The target was small ribosomal subunit protein bS6.

Target sequence: MRKYELICIIKTNLDMEGIEQVTQNISDNIVNMGGQILNVDKIGRKKLGYEIDKLRDGFFVVFNIELPENKVADLKRYLKLNEDVIRELTTVQEKVKVAS

Starting minibinder sequence: SMSLEEKDERLRKAIEFILGKVLEGELDIEQIAKEAVKKFGVSPNMPYEIIMAIYDRKESKGPEEIVEEIYEFMVEVVKEEHAEEELAEALNQ

In silico complex, binder last:
Amino acid sequence: MRKYELICIIKTNLDMEGIEQVTQNISDNIVNMGGQILNVDKIGRKKLGYEIDKLRDGFFVVFNIELPENKVADLKRYLKLNEDVIRELTTVQEKVKVAS
Amino acid sequence: SMSLEEKDERLRKAIEFILGKVLEGELDIEQIAKEAVKKFGVSPNMPYEIIMAIYDRKESKGPEEIVEEIYEFMVEVVKEEHAEEELAEALNQ
């Protein structure tokens, strides 16, 4: 079990109910992989620096999660194959060094 | 309201700041993003897009090339947001 920060850009040809469902589906997949959702921060709909699938907007969501290390590749694969996720970045969250 | 020239300068400074944090090994992406918004007044999502673009490039490109590439594609977003602000102001008159 390690902590990760996951940034997702969700396509905006969906209505807000669809975006909520994609967000929930991502969370459900993390839980099904044995992970845990620590926080979900919906940044919102914003313009992108480049066009993806004729979309110039994206809905930005940041997840703070716990996930088994051996499931990170599966999570990245799920996100890359998800037709509603434009981009993803998953980074390991190291322990804060203030505890010394 | 802020001029386009000022927004452009703030964008470049935000990219440089974020790149510096990533190259120093800072892993708290949310903290980097919040600091960038506070310091430079960029839209809340821009630091995340900039960070993603840095991660795509940092293994293969130098710092100066990274800054210029990210600036070039992000400056169009700044221009569009500024134009929308000007239109909104005109409609409120």

All structures and outcomes below were computed rather than measured, and remain plausible but unverified predictions.

The first mutant combined N45A and D56S in the binder's third helix. N45 had rested against target K46 and F60, while D56 had formed a salt bridge with target R87. The pair was predicted to make a far looser binder than the starting design. The mutant could not be placed reliably on the target and was set aside. Losing the salt bridge was a plausible cause, although the two effects could not be separated.

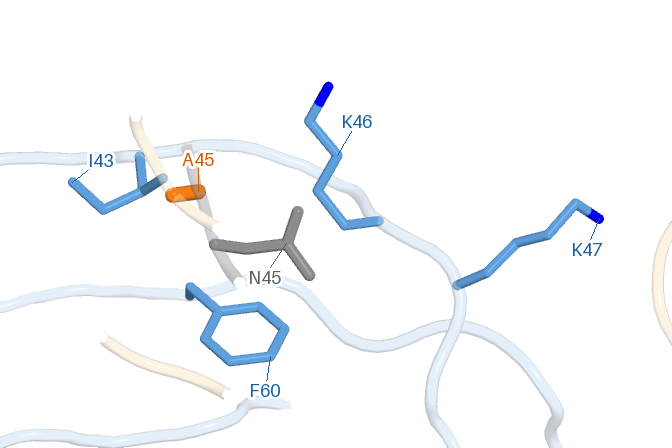
N45A laid onto the earlier pose near target K46 and F60, with the old side chain gray, the new one orange and target residues blue. Dashes in these pictures mark polar contacts in a single prediction; a bond that most other predictions lack is treated as absent in the text.

The next mutant carried E49K and E81H. Binder E49 had touched target L48 and F60 and hydrogen-bonded to the backbone of target G49, while binder E81 had only grazed target K47. As modelled, this was a large loss for binding, and it was dropped. No dependable pose emerged. A lysine at position 49 may have been repelled by nearby target K46 and K47.

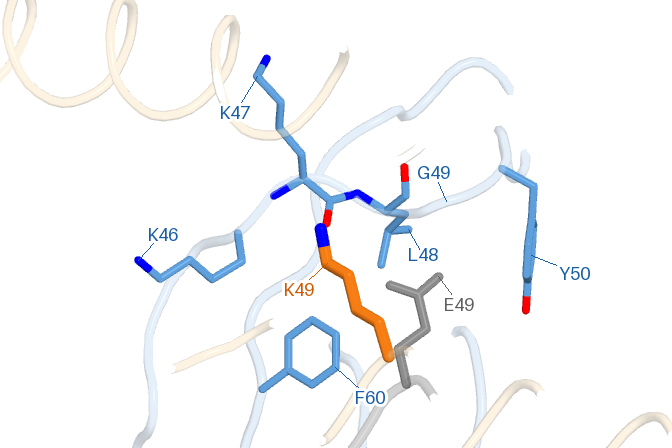
E49K overlaid on the earlier pose, beside target K46, L48, G49 and F60.

I29Y changed a second-helix residue that had packed against target E5, I7 and T91, with its backbone hydrogen-bonded to E5. Given this mutation, the binder was expected to fall far short of the starting design. Its position on the target became uncertain, probably because the tyrosine ring was too bulky for the space against the target's strands.

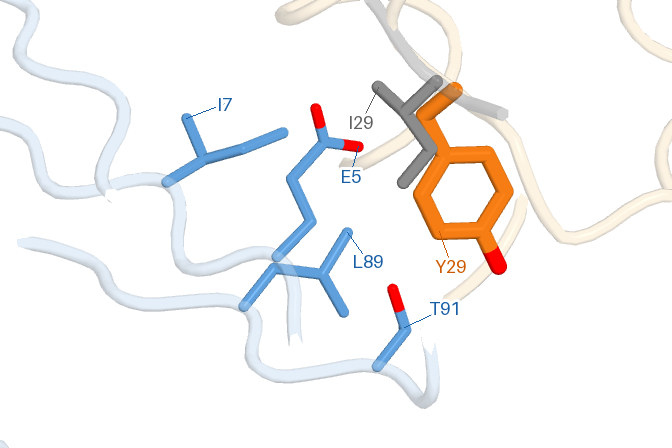
I29Y with target E5, I7, L89 and T91.

F73E and E84F came together in the fourth helix, where F73 had lain against target G49 and Y50 and E84 had formed a salt bridge with target K47. The prediction was that they greatly weakened binding. No reliable complex was obtained. Giving up an aromatic contact and a charge pair at once may have loosened this helix from the target.

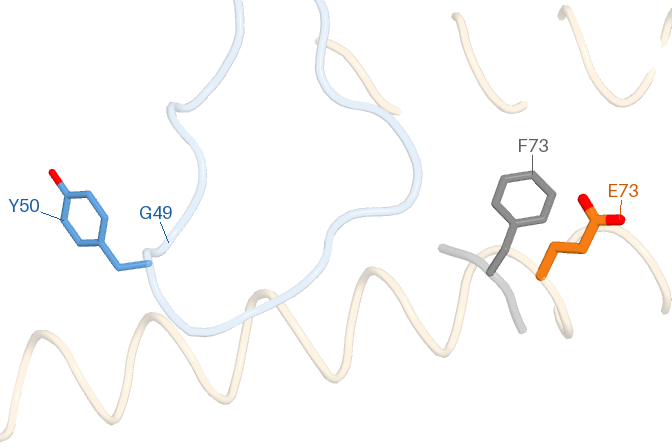
F73E next to target G49 and Y50.

Another mutant paired I29R with I51Y. Binder I29 had sat against target E5, I7 and T91, whereas I51, in the third helix, had just reached target L89. Against the starting design, predicted binding came out worse, with no trustworthy pose. Arginine might in principle have paired with target E5, but both replacements were larger, and either could have crowded the interface.

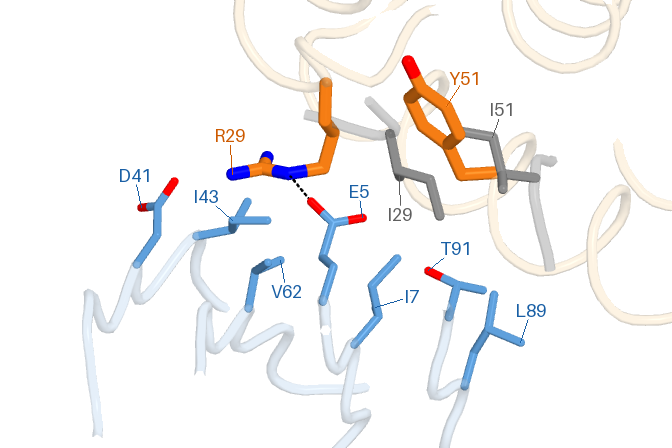
I29R and I51Y among target E5, I7, L89 and T91.

D28S altered a binder loop residue whose negative charge had sat close to that of target E5. The computed consequence was strengthened binding, and this mutant became the best design so far. S28 made only light contact with target E5 and Q93, so the gain probably came from removing repulsion. A mutation could evidently help without adding a strong contact of its own.

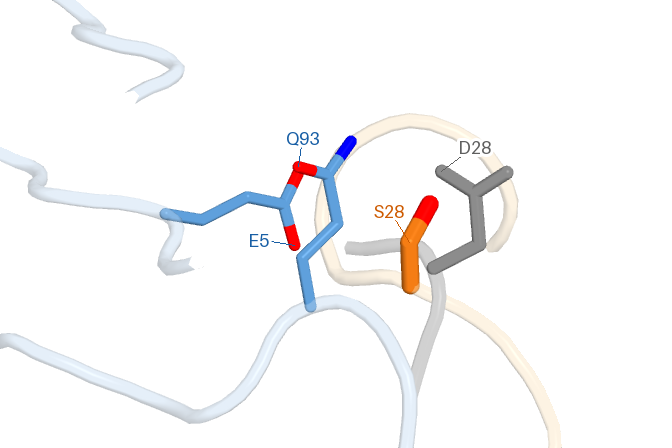
D28S beside target E5 and Q93.

On that background came S43A and Y55R. Binder S43, in a loop, had brushed target K46, and Y55, in the third helix, had covered target L89 and T91. The pair was predicted to give a much looser binder than the best design so far and was discarded. The pose was unresolved. Placing a charge against nonpolar target L89 seemed the likelier cause, though neither mutation was tested alone.

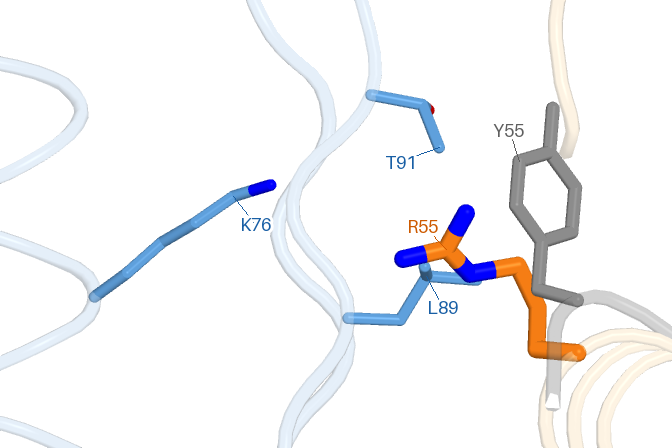
Y55R superimposed on the earlier pose, with target K76, L89 and T91.

E30L was combined with V77N. Binder E30 had made a backbone hydrogen bond to target E5 while holding a like charge near it, and V77 had lightly touched target K47, L48 and G49. By the prediction, this was a heavy loss for binding, and neither mutation was kept. L30 retained the backbone bond, and N77 remained a marginal contact. Elsewhere, binder N45 and E49 lost their hydrogen bonds to the target backbone, and E49 lost a salt bridge with target K46. A shift of the third helix may have outweighed any relief from repulsion.

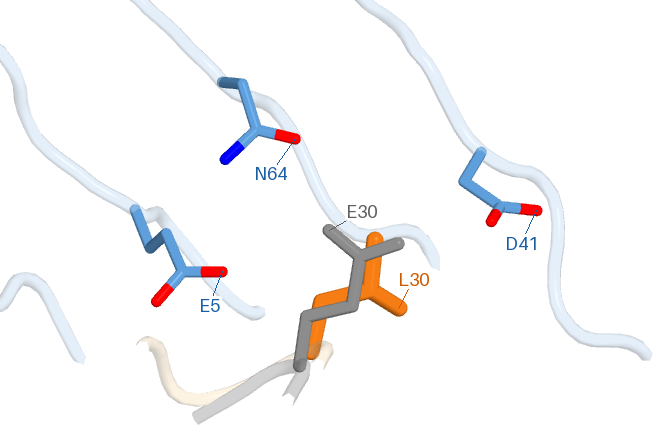
E30L near target E5, D41 and N64.

I29N replaced the binder isoleucine that had rested on target E5, I7 and T91. With this mutation, the design was expected to surpass the best design so far in binding, and it was carried forward alongside D28S. N29 hydrogen-bonded to target E5 and T91 and still packed against E5. The site appeared to suit a compact polar side chain, able to reach those partners without the bulk of tyrosine or arginine.

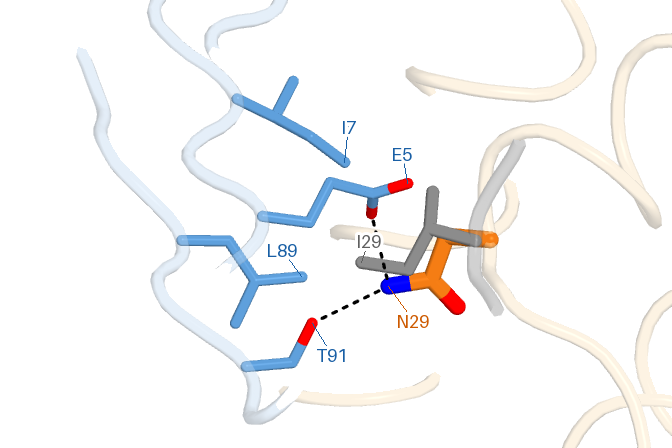
I29N with target E5, I7, L89 and T91.

M52Q changed a third-helix residue nestled among target I7, I9, R87, E88 and L89. The modelling suggested that it sharply weakened binding, so methionine stayed. No convincing pose was found. Because glutamine has a similar length, the likely problem was its polar amide, which is costly to bury against isoleucine and leucine side chains.

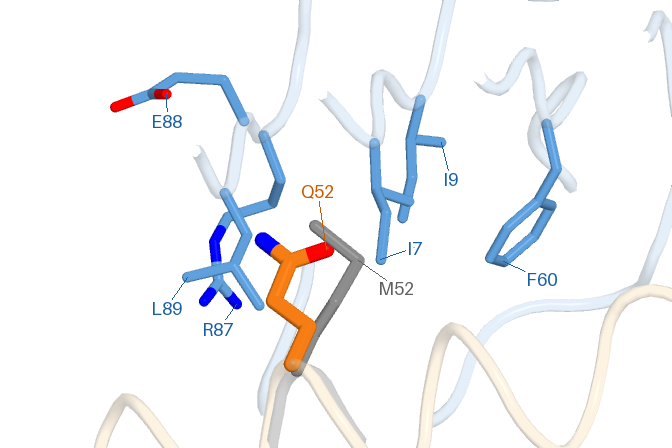
M52Q laid onto the earlier pose, among target I7, I9, R87 and L89.

E49D came with V78L. Binder E49 had formed a salt bridge with target K46, bonded to the backbone of target G49 and touched target I52 and F60, while V78 had no consistent target contact. Compared with the best design so far, computed binding was far worse. D49 only skimmed its neighbours, and binder M52 lost contact with target E88, although N29 gained a backbone bond to target E5. Aspartate kept the charge but probably lacked the reach, and V78L may also have contributed.

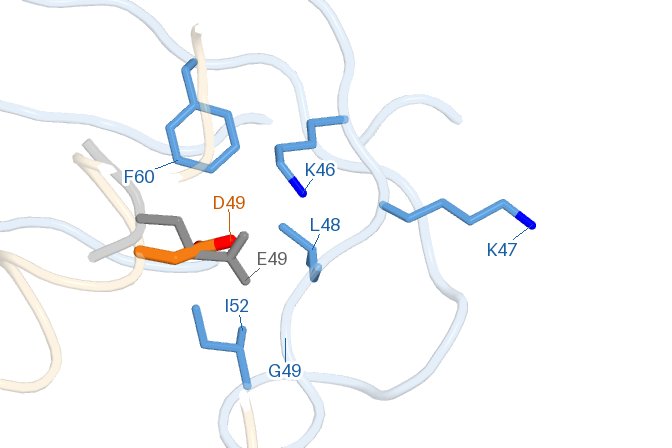
E49D beside target K46, G49, I52 and F60.

N45W replaced a binder asparagine that had contacted target I43, K46 and F60 and hydrogen-bonded to the backbone of target G44. The predicted consequence was greatly weakened binding, and the mutant was dropped. W45 still lay against target K46 and F60 but lost the other interactions. Binder M46 also parted from target K46, and binder F73 from target E51, suggesting that the large ring had displaced the binder.

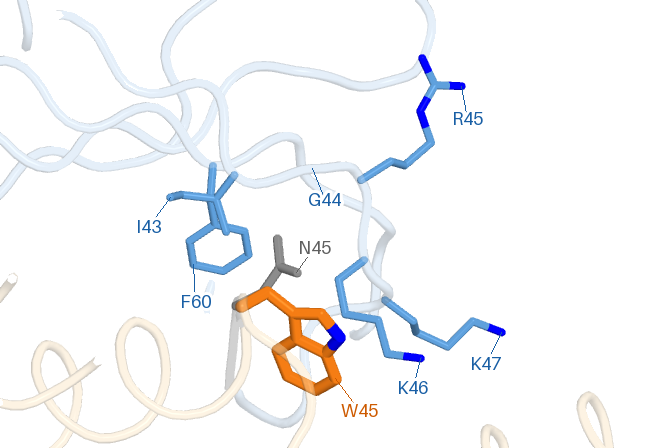
N45W among target I43, G44, K46 and F60.

E30I and P44R were tried together. Binder E30 had sat near the like charges of target E5 and D41, and loop residue P44 had scarcely reached target I43. The pair was predicted to make a tighter binder and became the best design so far. I30 kept its backbone bond to target E5 and packed against E5 and V62, while R44 formed a salt bridge with target D41 and lay along I43. Binder S28 gained a hydrogen bond to target E5, N29 now bonded to E5 through its backbone instead, and binder E80 paired with target R56. Trading repulsion for attraction near the acidic residues probably helped, though each mutation's share was unknown.

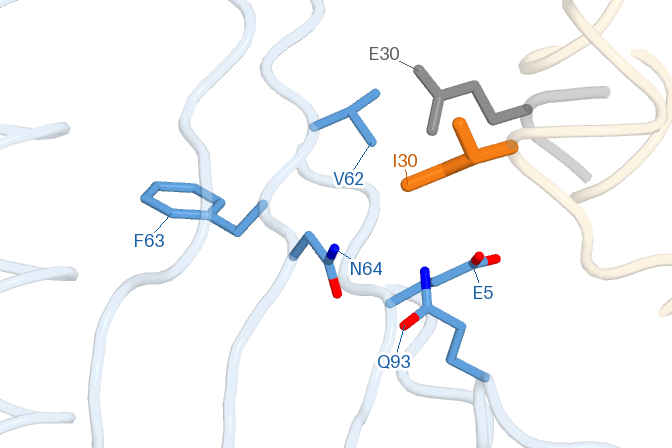
E30I with target E5, V62 and N64.

I30H then changed the new isoleucine, which had leaned on target E5 and V62. As computed, this was a major loss for binding, and isoleucine was retained. H30 kept the backbone bond but lost the packing, and binder S28 and N29 lost their hydrogen bonds to target E5. The flat, polar ring probably fitted poorly and unsettled the adjoining residues.

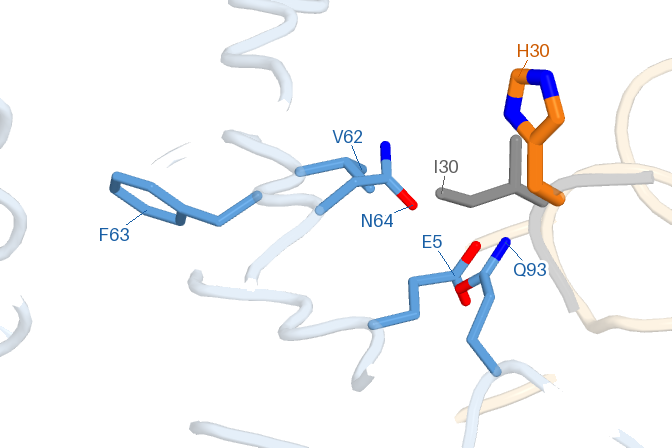
I30H with target E5, V62 and N64.

G25Y was paired with N45A. Binder G25, in a loop, had made faint contact with target K95, while N45 had touched target I43, K46 and F60 and bonded to the G44 backbone. Given both mutations, the mutant was expected to bind better than the best design so far, and both were kept. Y25 packed against target K95, binder E26 gained a salt bridge with target K97, and binder M46 regained contact with target K46. These additions may have outweighed the losses at A45, which retained only target K46 and F60. Finding N45A tolerated here also cast suspicion on D56S in the first mutant, although the backgrounds differed.

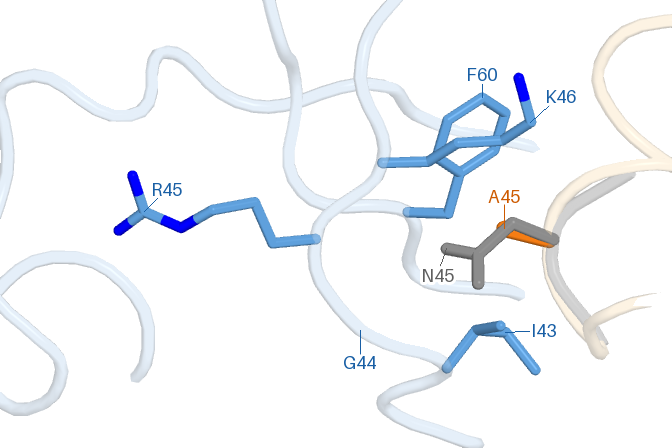
N45A near target I43, G44, K46 and F60.

F73H exchanged the binder ring that had rested on target G49. The prediction was that it left binding about unchanged, so phenylalanine stayed. H73 touched target E51 and made a backbone-to-backbone hydrogen bond with target Y50. One set of loop contacts apparently substituted for another.

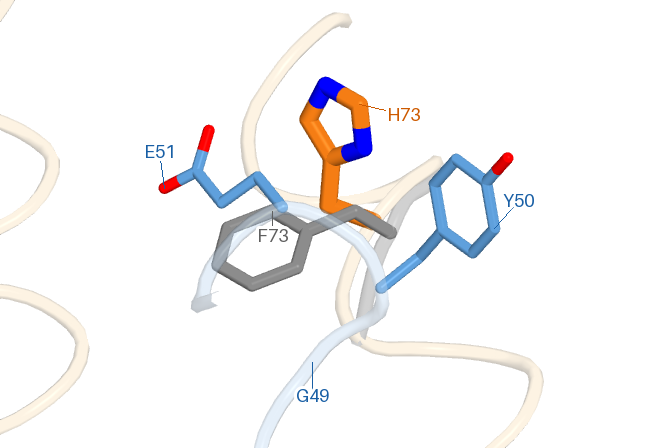
F73H beside target G49, Y50 and E51.

Y25F removed the hydroxyl from the binder tyrosine lying against target K95. Set against the best design so far, modelled binding was roughly equivalent, and the mutation was not adopted. F25 made the same contact, suggesting that the hydroxyl contributed little.

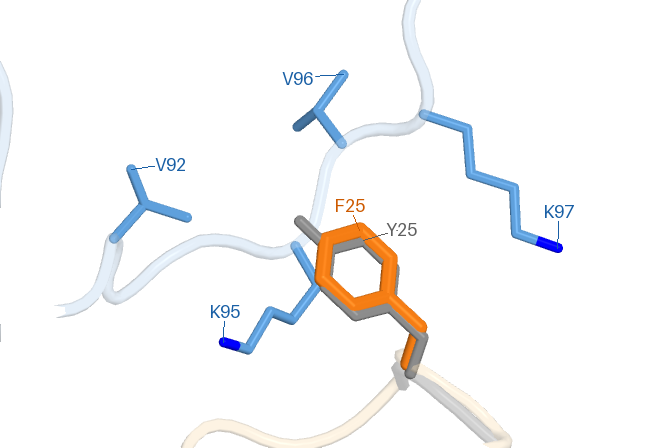
Y25F near target V92, K95, V96 and K97.

Y25N replaced that same ring against target K95 with a small amide. The expected consequence was largely preserved binding, and tyrosine again stayed. N25 also packed against target K95, so this contact did not seem to require an aromatic side chain.

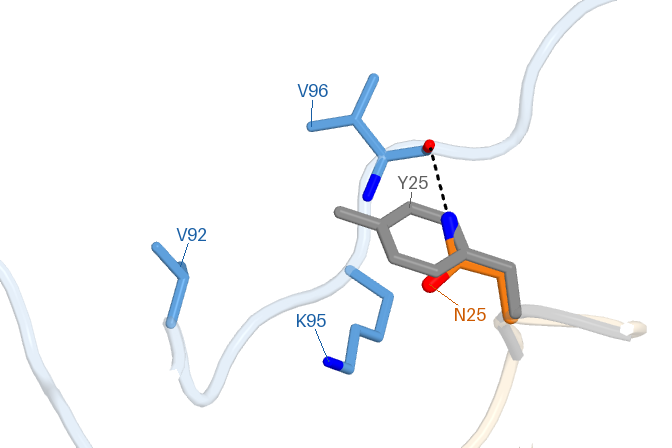
Y25N near target V92, K95 and V96.

E49Y was combined with D56E. Binder E49 had engaged target K46, F60 and the G49 backbone, and D56 had paired with target R87. The mutations were predicted to make the binder neither appreciably tighter nor looser, and were not carried forward. Y49 packed against target I9, K46, L48 and F60 and bonded to the L48 backbone, while E56 kept the salt bridge. Binder E81 took over the pairing with target K46, and F73 lost contact with target G49. Broader packing and the replacement charge pair plausibly made up for the missing glutamate.

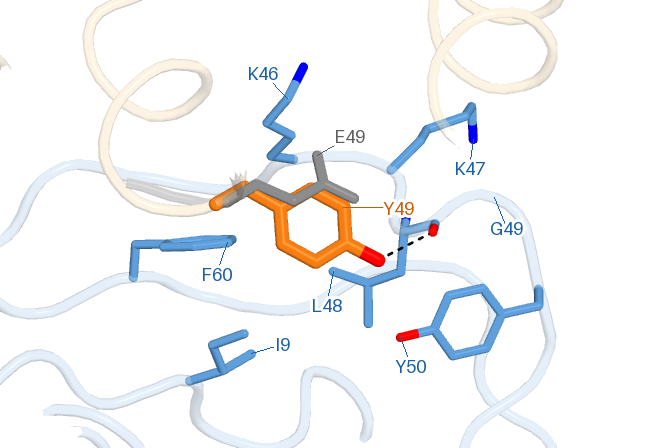
E49Y among target I9, K46, L48 and F60.

The best design overall carried G25Y, D28S, I29N, E30I, P44R and N45A. It had a confidently modelled interface and was predicted to bind far better than the starting design.

Final sequence: SMSLEEKDERLRKAIEFILGKVLEYELSNIQIAKEAVKKFGVSRAMPYEIIMAIYDRKESKGPEEIVEEIYEFMVEVVKEEHAEEELAEALNQ

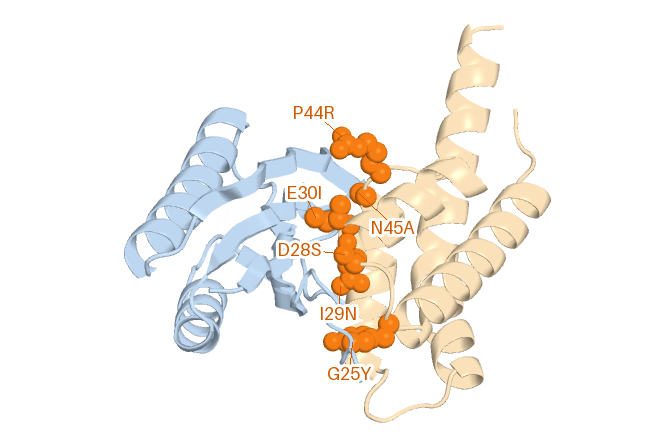
The whole final complex, with the target pale blue, the binder pale orange and side chains that differ from the start as orange spheres.

Taken together, the predictions favored a nonpolar core on the binder's third helix, with Y48, M52 and Y55 covering target I7, I9, I43, F60, V62 and L89. Y48 was never varied, but glutamine at 52 and the pair containing arginine at 55 fared badly. Beside this core, they favored an acid at binder position 56 for target R87, and a side chain at 49 long enough to hydrogen-bond to the target loop's backbone, such as glutamate or tyrosine. Mutants with lysine or aspartate at 49 did poorly.

Around target E5 and D41, the predictions favored a binder with a small neutral residue at 28, a compact hydrogen-bonding one at 29, and isoleucine at 30 together with arginine at 44. The edges were more forgiving: position 25 accepted tyrosine, phenylalanine or asparagine, and 73 accepted phenylalanine or histidine, although replacing both F73 and the E84 salt bridge to target K47 was costly. The main things to avoid, by these predictions, were acidic side chains facing target E5, histidine at 30, bulky residues at 29 or 45, and polar replacements in the core.